Notebook: a nanobody against an ACT domain-containing protein

The target is the ACT domain-containing protein from an Elusimicrobiota bacterium.

Target sequence: MKIKAVDCLEWKAPNKPGELLRFAAAFKKKGVDMDILWNCGPHGLIGGAAKKPAKLAAALKELGVQAQACTGFHIMGKDKAGALVKVFEKLSAAGINVDFCTALAAKGKFAAVVWVKDGDVAMARKALKA

Starting nanobody, numbered sequentially along the chain: QVQLVESGGGLVQPGGSLRLSCAASGFTVSTYTMGWYRQAPGKQRELVARFRKYLGSDYADSVKGRFTISGDNAKNTVYLQMNSLKPEDTAVYYCNANRTDLRRGDIEYNYWGQGTQVTVSS

Modelled complex:
């Protein structure tokens, strides 16, 4: 199991039809290769990570959005029952709450990303050895 | 406990150089908008330089081409390289860190250091 701290950007957008399409289409047009893309529609919040973060930032600037940097913890491994339990145990033992988590499994592998409150990032890096 | 500690100020002759440092603790500089502001006696505090990782840097017109803001994420430190200093650069220089928590109703976190004096005189 491999855990890395990942530079992400997050930004606000209206919670309405077509908003994710607007961003996804712009990223395609600009050749922004996204490793992570997430949204929380009710909060109007979108975020992600690109292989070239500066390219993502430039695309967002052209779209007129104010983006903000944040840190995600990217977790990869073989898809086994309870794979994330060790990650959550380490964060819990350090007193760190998880703000957001997403996980997908495919073809015997899984990938997950965990976000914590920005003030907890330094401690989370230590707890996760990331 | 958030702390910003400035250092590197001092007395320098016109045309000289100084490098200011701002060591941060309690948060990660790479996710904040980091900035240097200055305040001369009897004047309002003004933006000198602002830096956001991947999102670019802004400079006051009066310092463009002479001052450079940069970061060292491994040391959690932000720098202001000041070249070709002029008497009008004389001020207390303050480090600032600003972040909006987009996940918690856009709560603003805004922190200031105590400042470091820069004096440029013949």
């Amino acid at each position: 199991m491999k855990i890395k701290a990942v530079d992400c950007l997050e930004w606000k957008a209206p919670n309405k039809p077509g908003e994710l399409l607007r961003f996804a289409a712009a990223f395609k047009k600009k050749g922004v290769d996204m490793d992570i893309l997430w949204n929380c529609g009710p909060h109007g919040l979108i975020g992600g990570a690109a292989k070239k973060p500066a390219k993502l930032a430039a695309a967002l600037k052209e779209l007129g959005v104010q983006a903000q940097a944040c840190t995600g913890f990217h977790i990869m491994g073989k898809d086994k029952a309870g794979a994330l339990v060790k990650v959550f145990e380490k964060l819990s033992a350090a007193g760190i709450n998880v703000d957001f988590c997403t996980a997908l499994a495919a073809k015997g592998k899984f990938a997950a990303v965990v976000w914590v409150k920005d003030g907890d990032v330094a401690m989370a890096r230590k707890a996760l050895k990331a | 406990q958030v702390q910003l500690v400035e250092s590197g100020g001092g007395l320098v002759q016109p045309g000289g150089s100084l490098r200011l440092s701002c060591a941060a603790s309690g948060f990660t500089v790479s996710t904040y908008t980091m900035g240097w502001y200055r305040q001369a006696p009897g004047k309002q505090r003004e933006l000198v330089a602002r830096f956001r990782k991947y999102l670019g840097s802004d400079y006051a017109d009066s310092v463009k081409g002479r001052f450079t803001i940069s970061g060292d994420n491994a040391k959690n430190t932000v720098y202001l390289q000041m070249n070709s200093l002029k008497p009008e650069d004389t001020a207390v220089y303050y480090c600032n860190a600003n972040r909006t928590d987009l996940r918690r109703g856009d709560i603003e976190y805004n922190y200031w250091g105590q400042g470091t004096q820069v004096t440029v005189s013949s």

Every structure here is a computed model, and each mutant is ranked by predicted interface quality, not by any measurement of binding.

1. The first mutant carries two swaps in CDR3, T100R and L102Y. Thr100 makes a backbone hydrogen bond to the target's Gln68, and Leu102 lies against the target's Glu10, Trp11, Lys12, Leu45 and Gln68. The mutant ranks about level with the starting design, which remains the best design so far. Arg100 keeps the backbone bond, while Tyr102 keeps all of Leu102's neighbors except Trp11. Elsewhere, the binder's Arg52 gains a hydrogen bond to the target's Gln66 and its Asp106 loses a salt bridge with Lys12. These gains and losses may roughly cancel, though the pair cannot be separated.

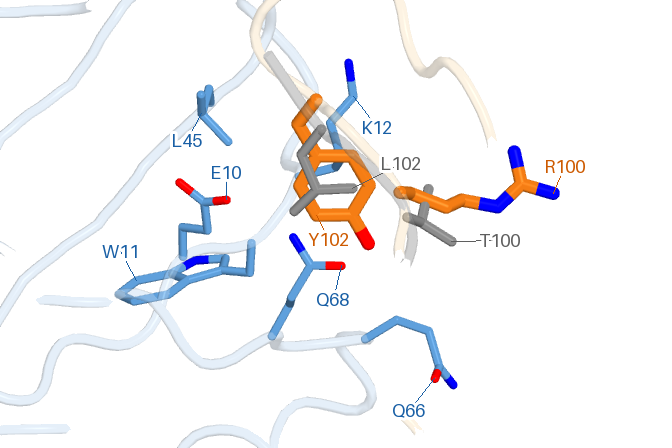
Close-up of T100R and L102Y, with the old side chains gray, the new ones orange and the target's Glu10, Trp11, Lys12, Leu45, Gln66 and Gln68 blue. Here and below, any dashes link polar atoms that lie close in one sampled model; only those that persist from model to model count as bonds in the text.

2. The next swap is R99S, also in CDR3. Arg99 forms salt bridges with the target's Glu10 and Asp118, rests against Gln68 and Asp118, and uses its side chain to hydrogen-bond the backbone of Ala69. Without it, the mutant ranks far worse, and the starting design is kept. The model does not place Ser99 reliably, so its new contacts cannot be described. Serine is short and uncharged, so it cannot replace the salt bridges to two acidic residues, which is the likely reason for the large drop.

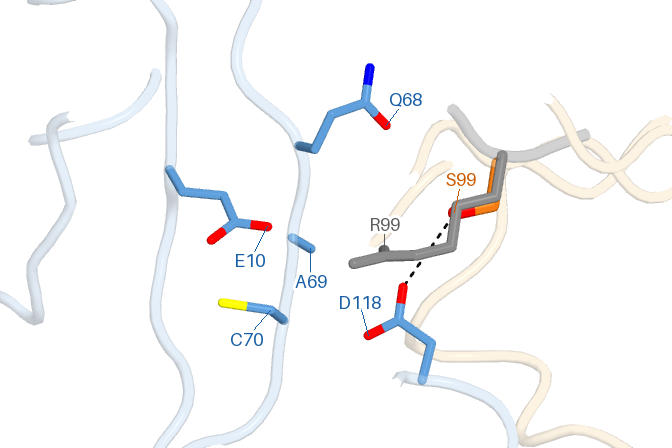
Close-up of R99S with the target's Glu10, Gln68, Ala69, Cys70 and Asp118.

3. T28L is a single swap in CDR1. Thr28 sits at the edge of the interface and only grazes the target's Val121, a helix residue. Predicted binding is essentially unchanged, and the starting design stays in place. Leu28 now makes fuller contact with Val121, as expected when a nonpolar side chain meets another. The contacts do not explain why this brings no gain.

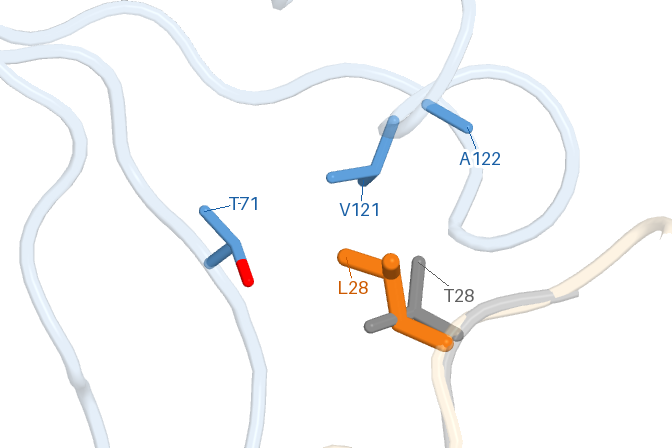
Close-up of T28L with the target's Thr71, Val121 and Ala122.

4. Two positively charged residues change together: K53Y in CDR2 and R104Q in CDR3. Lys53 forms a salt bridge with the target's Asp7; Arg104 forms one with Asp99 and also lies against Lys117. This mutant ranks worse, so neither swap is carried forward. Both new side chains are modelled without a dependable position. Neither tyrosine nor glutamine has the positive charge needed for the old salt bridges, a plausible cause, but the pair does not show which loss matters.

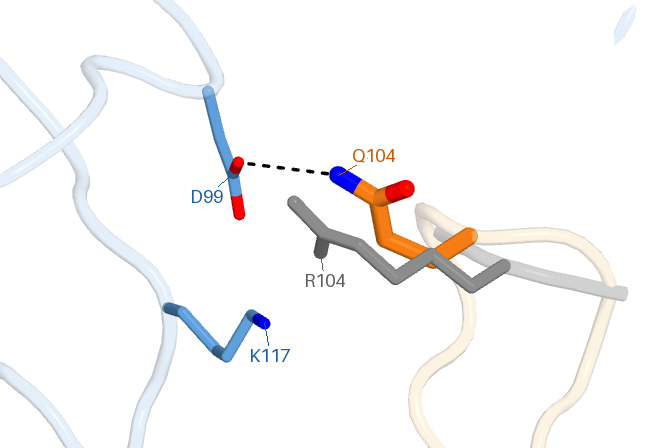
Close-up of R104Q with the target's Asp99 and Lys117.

5. S30Q in CDR1 is paired with L102W in CDR3. Ser30 just brushes the target's Ala69, while Leu102 covers Glu10, Trp11, Lys12, Leu45 and Gln68. Predicted binding is stronger, and this mutant, with both swaps, becomes the best design so far. Trp102 keeps every contact of Leu102 and adds Gln66 and Ala67. Gln30 hydrogen-bonds Asp7, and the binder's Leu55 gains contact with Gln68. The larger aromatic surface of tryptophan probably helps, but Gln30 may share the credit.

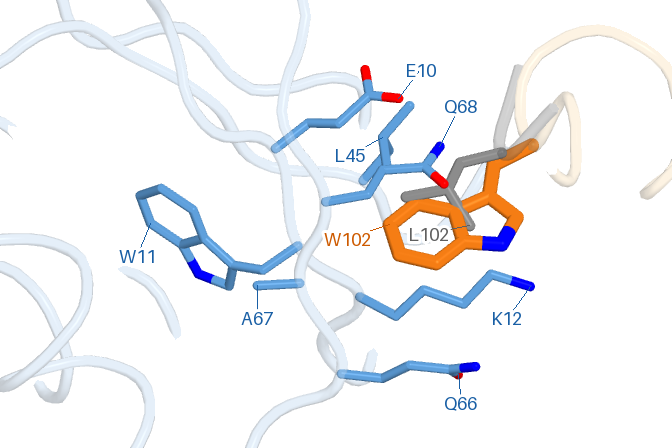
Close-up of L102W with the target's Glu10, Trp11, Lys12, Leu45, Gln66, Ala67 and Gln68.

6. Next come Y32R in CDR1 and L55T in CDR2. Tyr32 makes only slight contact with the target's Asp118, whereas Leu55 covers Leu9, Ala57, Ala67 and Gln68. The mutant ranks worse than the best design so far, which stands. Arg32 does gain a salt bridge with Asp118, but Thr55 keeps no more than a light touch on Ala57, and Trp102 loses Gln66. A smaller, more polar residue likely covers this largely nonpolar patch poorly, and the new salt bridge does not make up the difference.

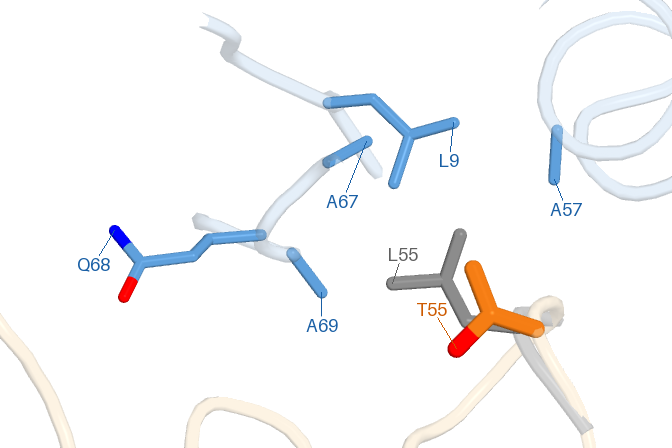
Close-up of L55T with the target's Leu9, Ala57, Ala67, Gln68 and Ala69.

7. W102Y tests one CDR3 position by itself. Trp102 spans the target's Glu10, Trp11, Lys12, Leu45, Gln66, Ala67 and Gln68. With tyrosine there, predicted binding is weaker, and Trp102 is retained. Tyr102 still meets Glu10, Lys12, Leu45 and Gln68 but loses Trp11, Gln66 and Ala67; nearby, the binder's Leu55 loses Leu9. Since nothing else changes, the result favors tryptophan over tyrosine in this design, probably because its larger ring system covers more of the target.

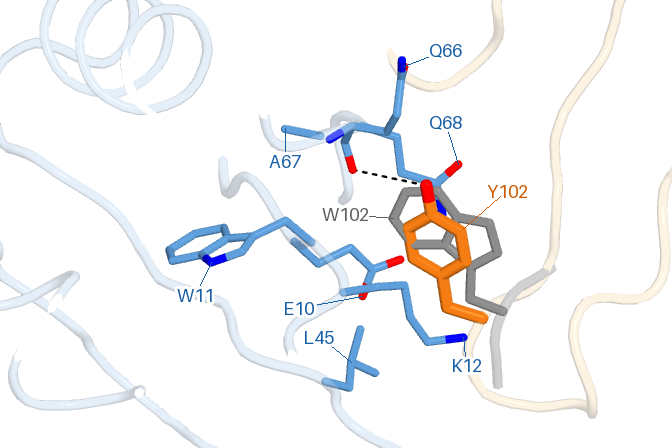
Close-up of W102Y with the target's Glu10, Trp11, Lys12, Leu45, Gln66, Ala67 and Gln68.

8. This mutant combines T31R in CDR1 with L55F in CDR2. Thr31 touches the target's Ala69 and Cys70 and hydrogen-bonds Asp118; Leu55 covers Leu9, Ala57, Ala67 and Gln68. It ranks about the same as the best design so far, so neither swap is adopted. Arg31 forms a salt bridge with Asp118, a hydrogen bond to Thr71 and added contact with Val121. Phe55 keeps its neighbors except Gln68. The binder's Tyr32 gains a hydrogen bond to Asp118, and its Tyr54 trades contact with Asp7 for Ala57, while Lys53 loses its salt bridge with Asp7. The contacts do not settle why the total comes out even.

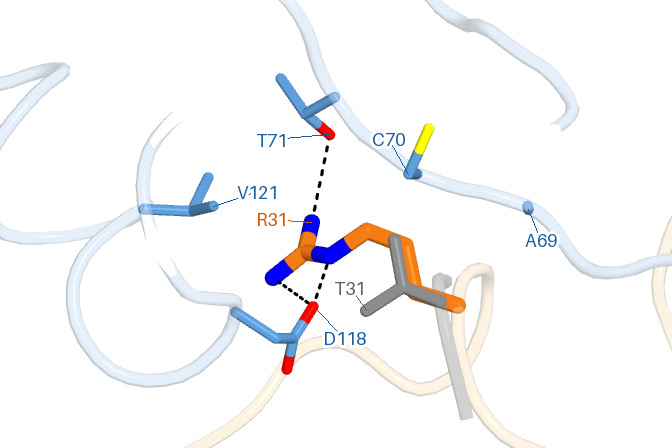
Close-up of T31R with the target's Ala69, Cys70, Thr71, Asp118 and Val121.

9. T31R and L55F return, now joined by Y32W in CDR1. As before, Thr31 meets Ala69, Cys70 and Asp118, Tyr32 lightly touches Asp118, and Leu55 covers Leu9, Ala57, Ala67 and Gln68. This time the mutant ranks better, and all three swaps enter the best design so far. Arg31 again pairs with Asp118 and hydrogen-bonds Thr71, Phe55 holds Leu9, Ala57 and Ala67, and Trp32 hydrogen-bonds Asp118. Gln30 loses its bond to Asp7, and Tyr54 its contact there. Because the same mutant without Y32W ranks level, Trp32 appears to tip the balance, perhaps through its larger aromatic surface, although the contacts do not show this directly.

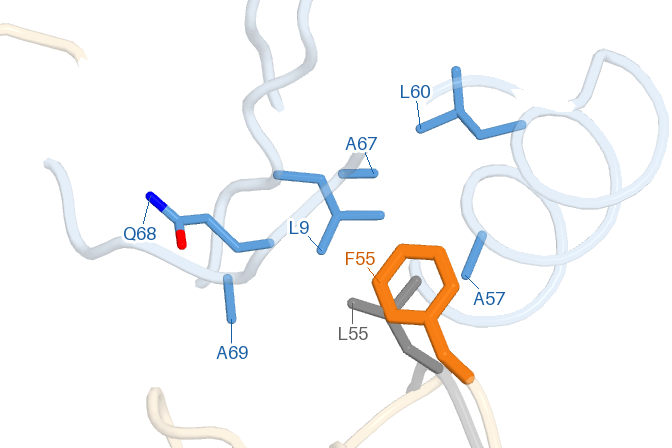
Close-up of L55F with the target's Leu9, Ala57, Leu60, Ala67, Gln68 and Ala69.

10. Three swaps come together: F55S in CDR2, and T100I and R103T in CDR3. Phe55 covers the target's Leu9, Ala57 and Ala67. Thr100 makes its backbone bond to Gln68. Arg103 forms salt bridges with Glu10 and Asp99 and uses its side chain to hydrogen-bond the backbone of Val116. The mutant ranks worse, and none of the three is kept. Ser55 has only light contact with Ala57, Lys61 and Ala67; Ile100 keeps the backbone bond; Thr103 rests against Phe100. Trp102 also loses Gln66 and Ala67. Losing the charge at 103 and the nonpolar bulk at 55 are both likely costs, but their shares are unknown.

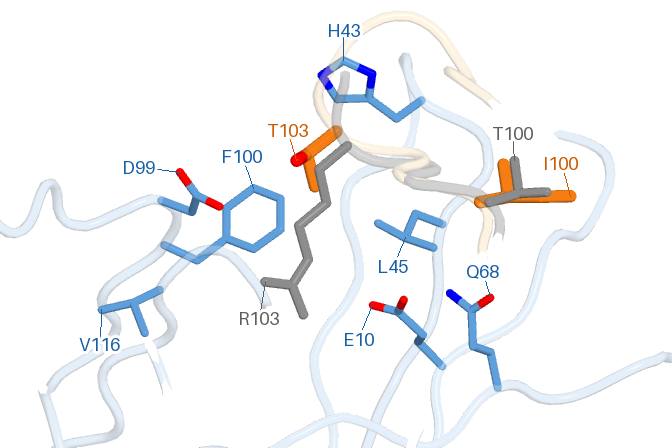
Close-up of T100I and R103T with the target's Glu10, His43, Leu45, Gln68, Asp99, Phe100 and Val116.

11. K53H changes one residue in CDR2. Lys53 forms a salt bridge with Asp7, on a strand of the target. The mutant ranks better and becomes the best design so far, with His53 carried forward. His53 itself has no lasting contact with the target, and the salt bridge is gone. Next to it, the binder's Tyr54 gains the target's Ala69 and gives up its Ala54. That shift is small, so the contacts do not really explain the improvement; they suggest only that the lysine's salt bridge is dispensable here.

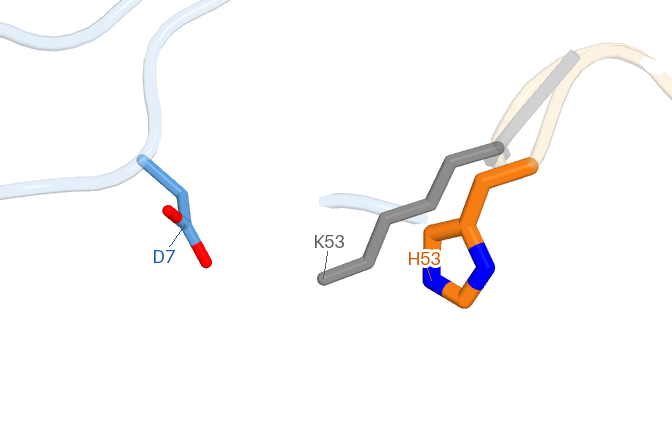
Close-up of K53H with the target's Asp7.

12. F55V in CDR2 accompanies R103Y in CDR3. Phe55 now covers Leu9, Ala57, Ala67 and Gln68, and Arg103 holds its salt bridges with Glu10 and Asp99 plus the bond to Val116's backbone. Predicted binding is weaker, so both original residues stay. Val55 only skims Ala57 and Ala67, and Tyr103 settles against Leu45. Tyr54 exchanges Leu9 for Asp7, while Trp102 loses Gln66 and Ala67. Valine's smaller side chain and tyrosine's lack of charge could each contribute; this mutant cannot say which does.

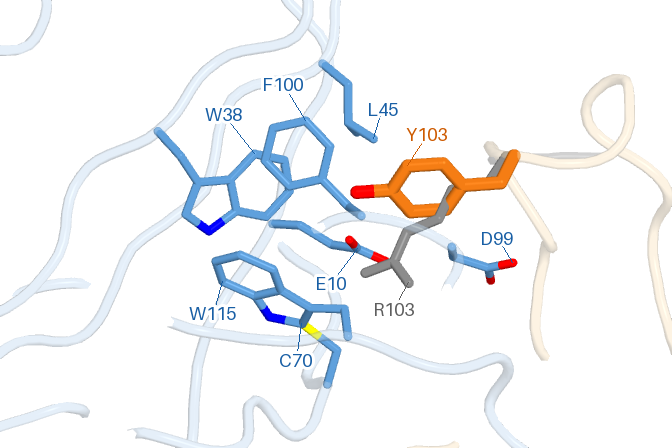
Close-up of R103Y with the target's Glu10, Trp38, Leu45, Cys70, Asp99, Phe100 and Trp115.

13. Here F55V stands alone, replacing the Phe55 that covers the target's Leu9, Ala57, Ala67 and Gln68. The mutant still ranks worse than the best design so far, which is unchanged. Val55 again reaches only Ala57 and Ala67, and lightly. Tyr54 gains Asp7 but loses Leu9 and Ala69, and Trp102 loses Gln66. Valine alone is thus enough to lower the ranking, most likely because it is too small to cover the patch that phenylalanine fills.

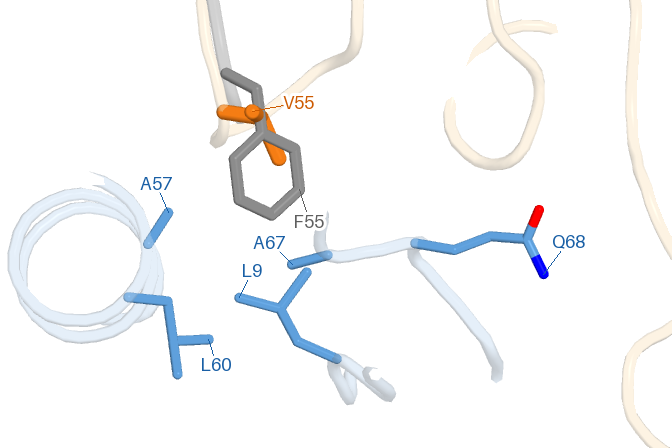
Close-up of F55V with the target's Leu9, Ala57, Leu60, Ala67 and Gln68.

14. Y54F in CDR2 is joined by R99Y in CDR3. Tyr54 hydrogen-bonds the target's Asp7 and lies against Leu9, Pro53 and Ala69. Arg99 holds salt bridges with Glu10 and Asp118 and a bond to the backbone of Ala69. The mutant ranks far worse, and neither swap survives. Phe54 keeps the surrounding contacts but, lacking a hydroxyl, loses the bond to Asp7. Tyr99 touches only Asp118, and Arg103 loses its bond to Val116's backbone. The lost positive charge at 99 is a likely major cause, in line with R99S, though Phe54 may add to it.

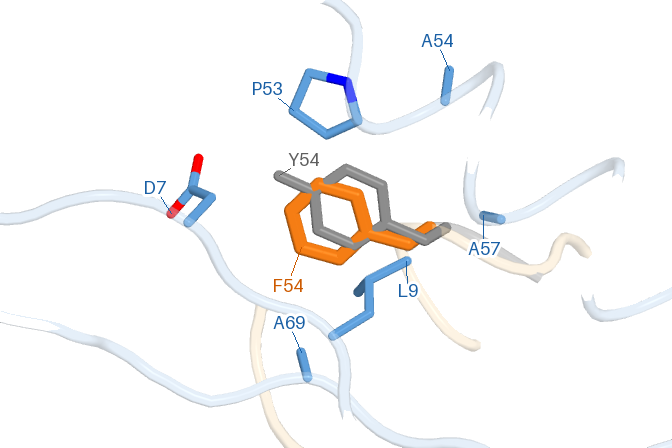
Close-up of Y54F with the target's Asp7, Leu9, Pro53, Ala54, Ala57 and Ala69.

15. F55L puts the starting leucine back at CDR2 position 55, in place of the phenylalanine that meets Leu9, Ala57, Ala67 and Gln68. Predicted binding is weaker, and Phe55 stays. Leu55 touches the same four target residues, and the only listed loss is Tyr54's contact with Ala69. The contacts therefore explain little; the aromatic ring may simply suit this patch better than leucine's smaller side chain.

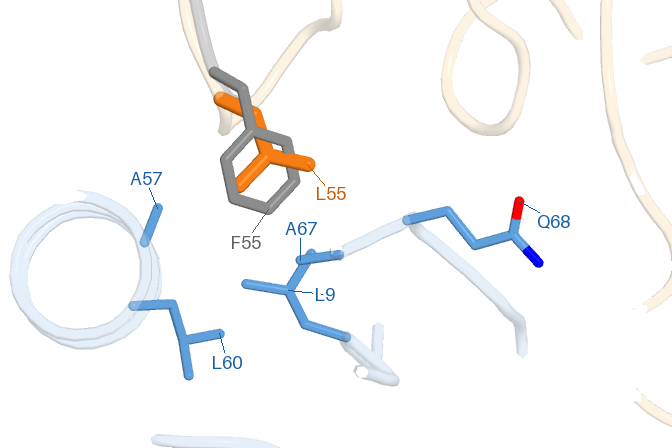
Close-up of F55L with the target's Leu9, Ala57, Leu60, Ala67 and Gln68.

16. Two swaps introduce asparagine: Y54N in CDR2 and R103N in CDR3. Tyr54 hydrogen-bonds Asp7 and covers Leu9, Pro53 and Ala69; Arg103 pairs with Glu10 and Asp99 and bonds to the backbone of Val116. This mutant ranks far worse, leaving the best design so far as it is. Asn54 touches only the target's Ala54, and Asn103 only Phe100. Phe55 loses Gln68, and Trp102 loses Gln66 and Ala67. Asparagine offers neither tyrosine's aromatic surface nor arginine's charge, so both swaps probably hurt, in unknown proportion.

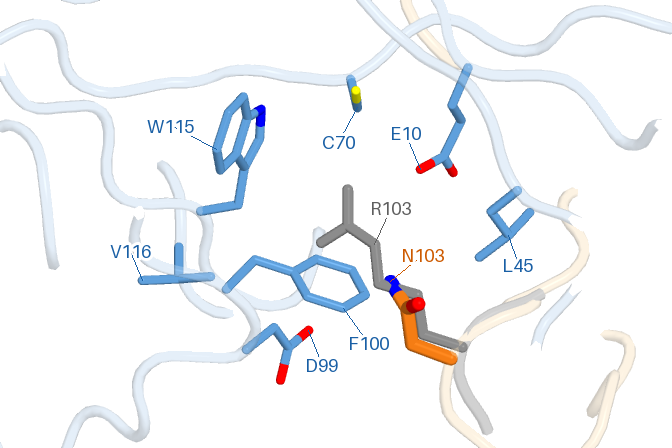
Close-up of R103N with the target's Glu10, Leu45, Cys70, Asp99, Phe100, Trp115 and Val116.

17. The mutant here has R52K and F55L in CDR2 and T100P in CDR3. Arg52's side chain hydrogen-bonds the backbone of Ala67, Phe55 covers Leu9, Ala57, Ala67 and Gln68, and Thr100 makes the backbone bond to Gln68. It ranks worse, and the three swaps are dropped. Lys52 and Pro100 keep those hydrogen bonds, but Leu55 retains only Ala57 and Ala67. Tyr54 loses Leu9 and Ala69, and Arg104 loses Lys117. F55L alone already ranks worse, so it may account for the result; the other two swaps remain unjudged.

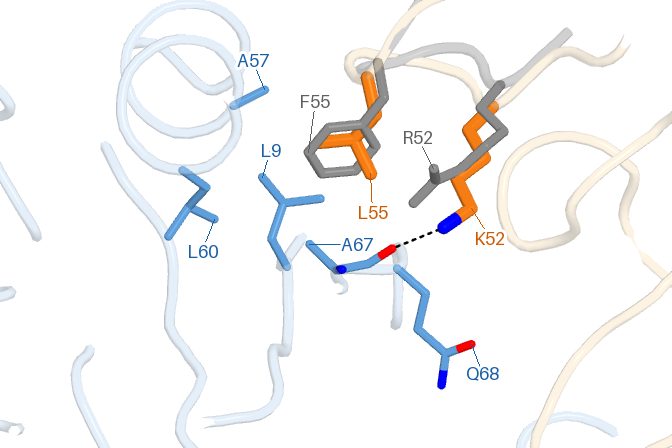
Close-up of R52K and F55L with the target's Leu9, Ala57, Leu60, Ala67 and Gln68.

The best design overall is the K53H mutant, which also carries S30Q, T31R, Y32W, L55F and L102W. It ranks far better than the starting design, and its interface is modelled with confidence.

Final nanobody: QVQLVESGGGLVQPGGSLRLSCAASGFTVQRWTMGWYRQAPGKQRELVARFRHYFGSDYADSVKGRFTISGDNAKNTVYLQMNSLKPEDTAVYYCNANRTDWRRGDIEYNYWGQGTQVTVSS

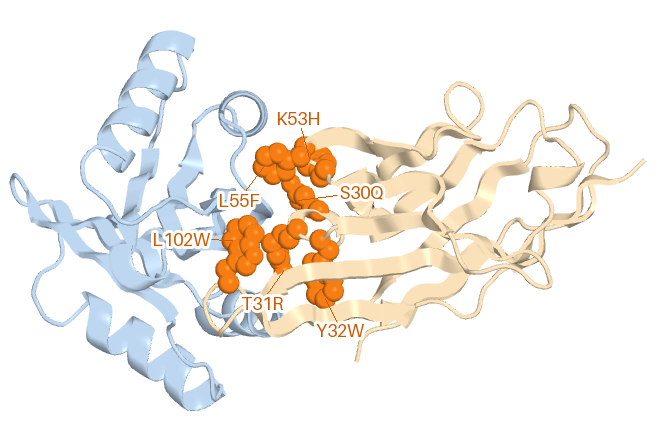
The whole final complex, with the target pale blue, the binder pale orange and the side chains that differ from the start shown as orange spheres.

What this target wants from a binder

The predictions favor positive charge facing the target's acidic residues. Arg99, between Glu10 and Asp118, has the strongest support: serine alone ranks far worse, and so does tyrosine alongside Y54F. Arg103, which meets Glu10 and Asp99, also looks worth keeping, since threonine, tyrosine and asparagine all appear in weaker mutants, but always with other swaps. Arg104 is less certain, having changed only together with Lys53. Charge is not useful everywhere, however: Lys53 gives up its salt bridge to Asp7 and the ranking improves.

The predictions also favor broad aromatic side chains over the less polar parts of the surface. At 102, tryptophan beats tyrosine directly, spanning Trp11, Leu45 and Ala67. At 55, phenylalanine beats leucine and valine directly, against Leu9, Ala57 and Ala67; serine and threonine there appear only in weaker mutants. Tyr54, which combines an aromatic ring with a hydrogen bond to Asp7, seems best left alone, although both of its swaps came with the loss of an important-looking arginine.

In CDR1, Arg31 and Trp32 work well together near Asp118, with Trp32 appearing to make the difference. Gln30 arrived with Trp102, so its own value is unknown. Position 28 seems indifferent to leucine, and position 100 keeps its backbone bond to Gln68 through every swap tried, so its side chain may matter less. What to avoid, on these predictions, is removing the charge at 99 or shrinking the side chains at 55 and 102.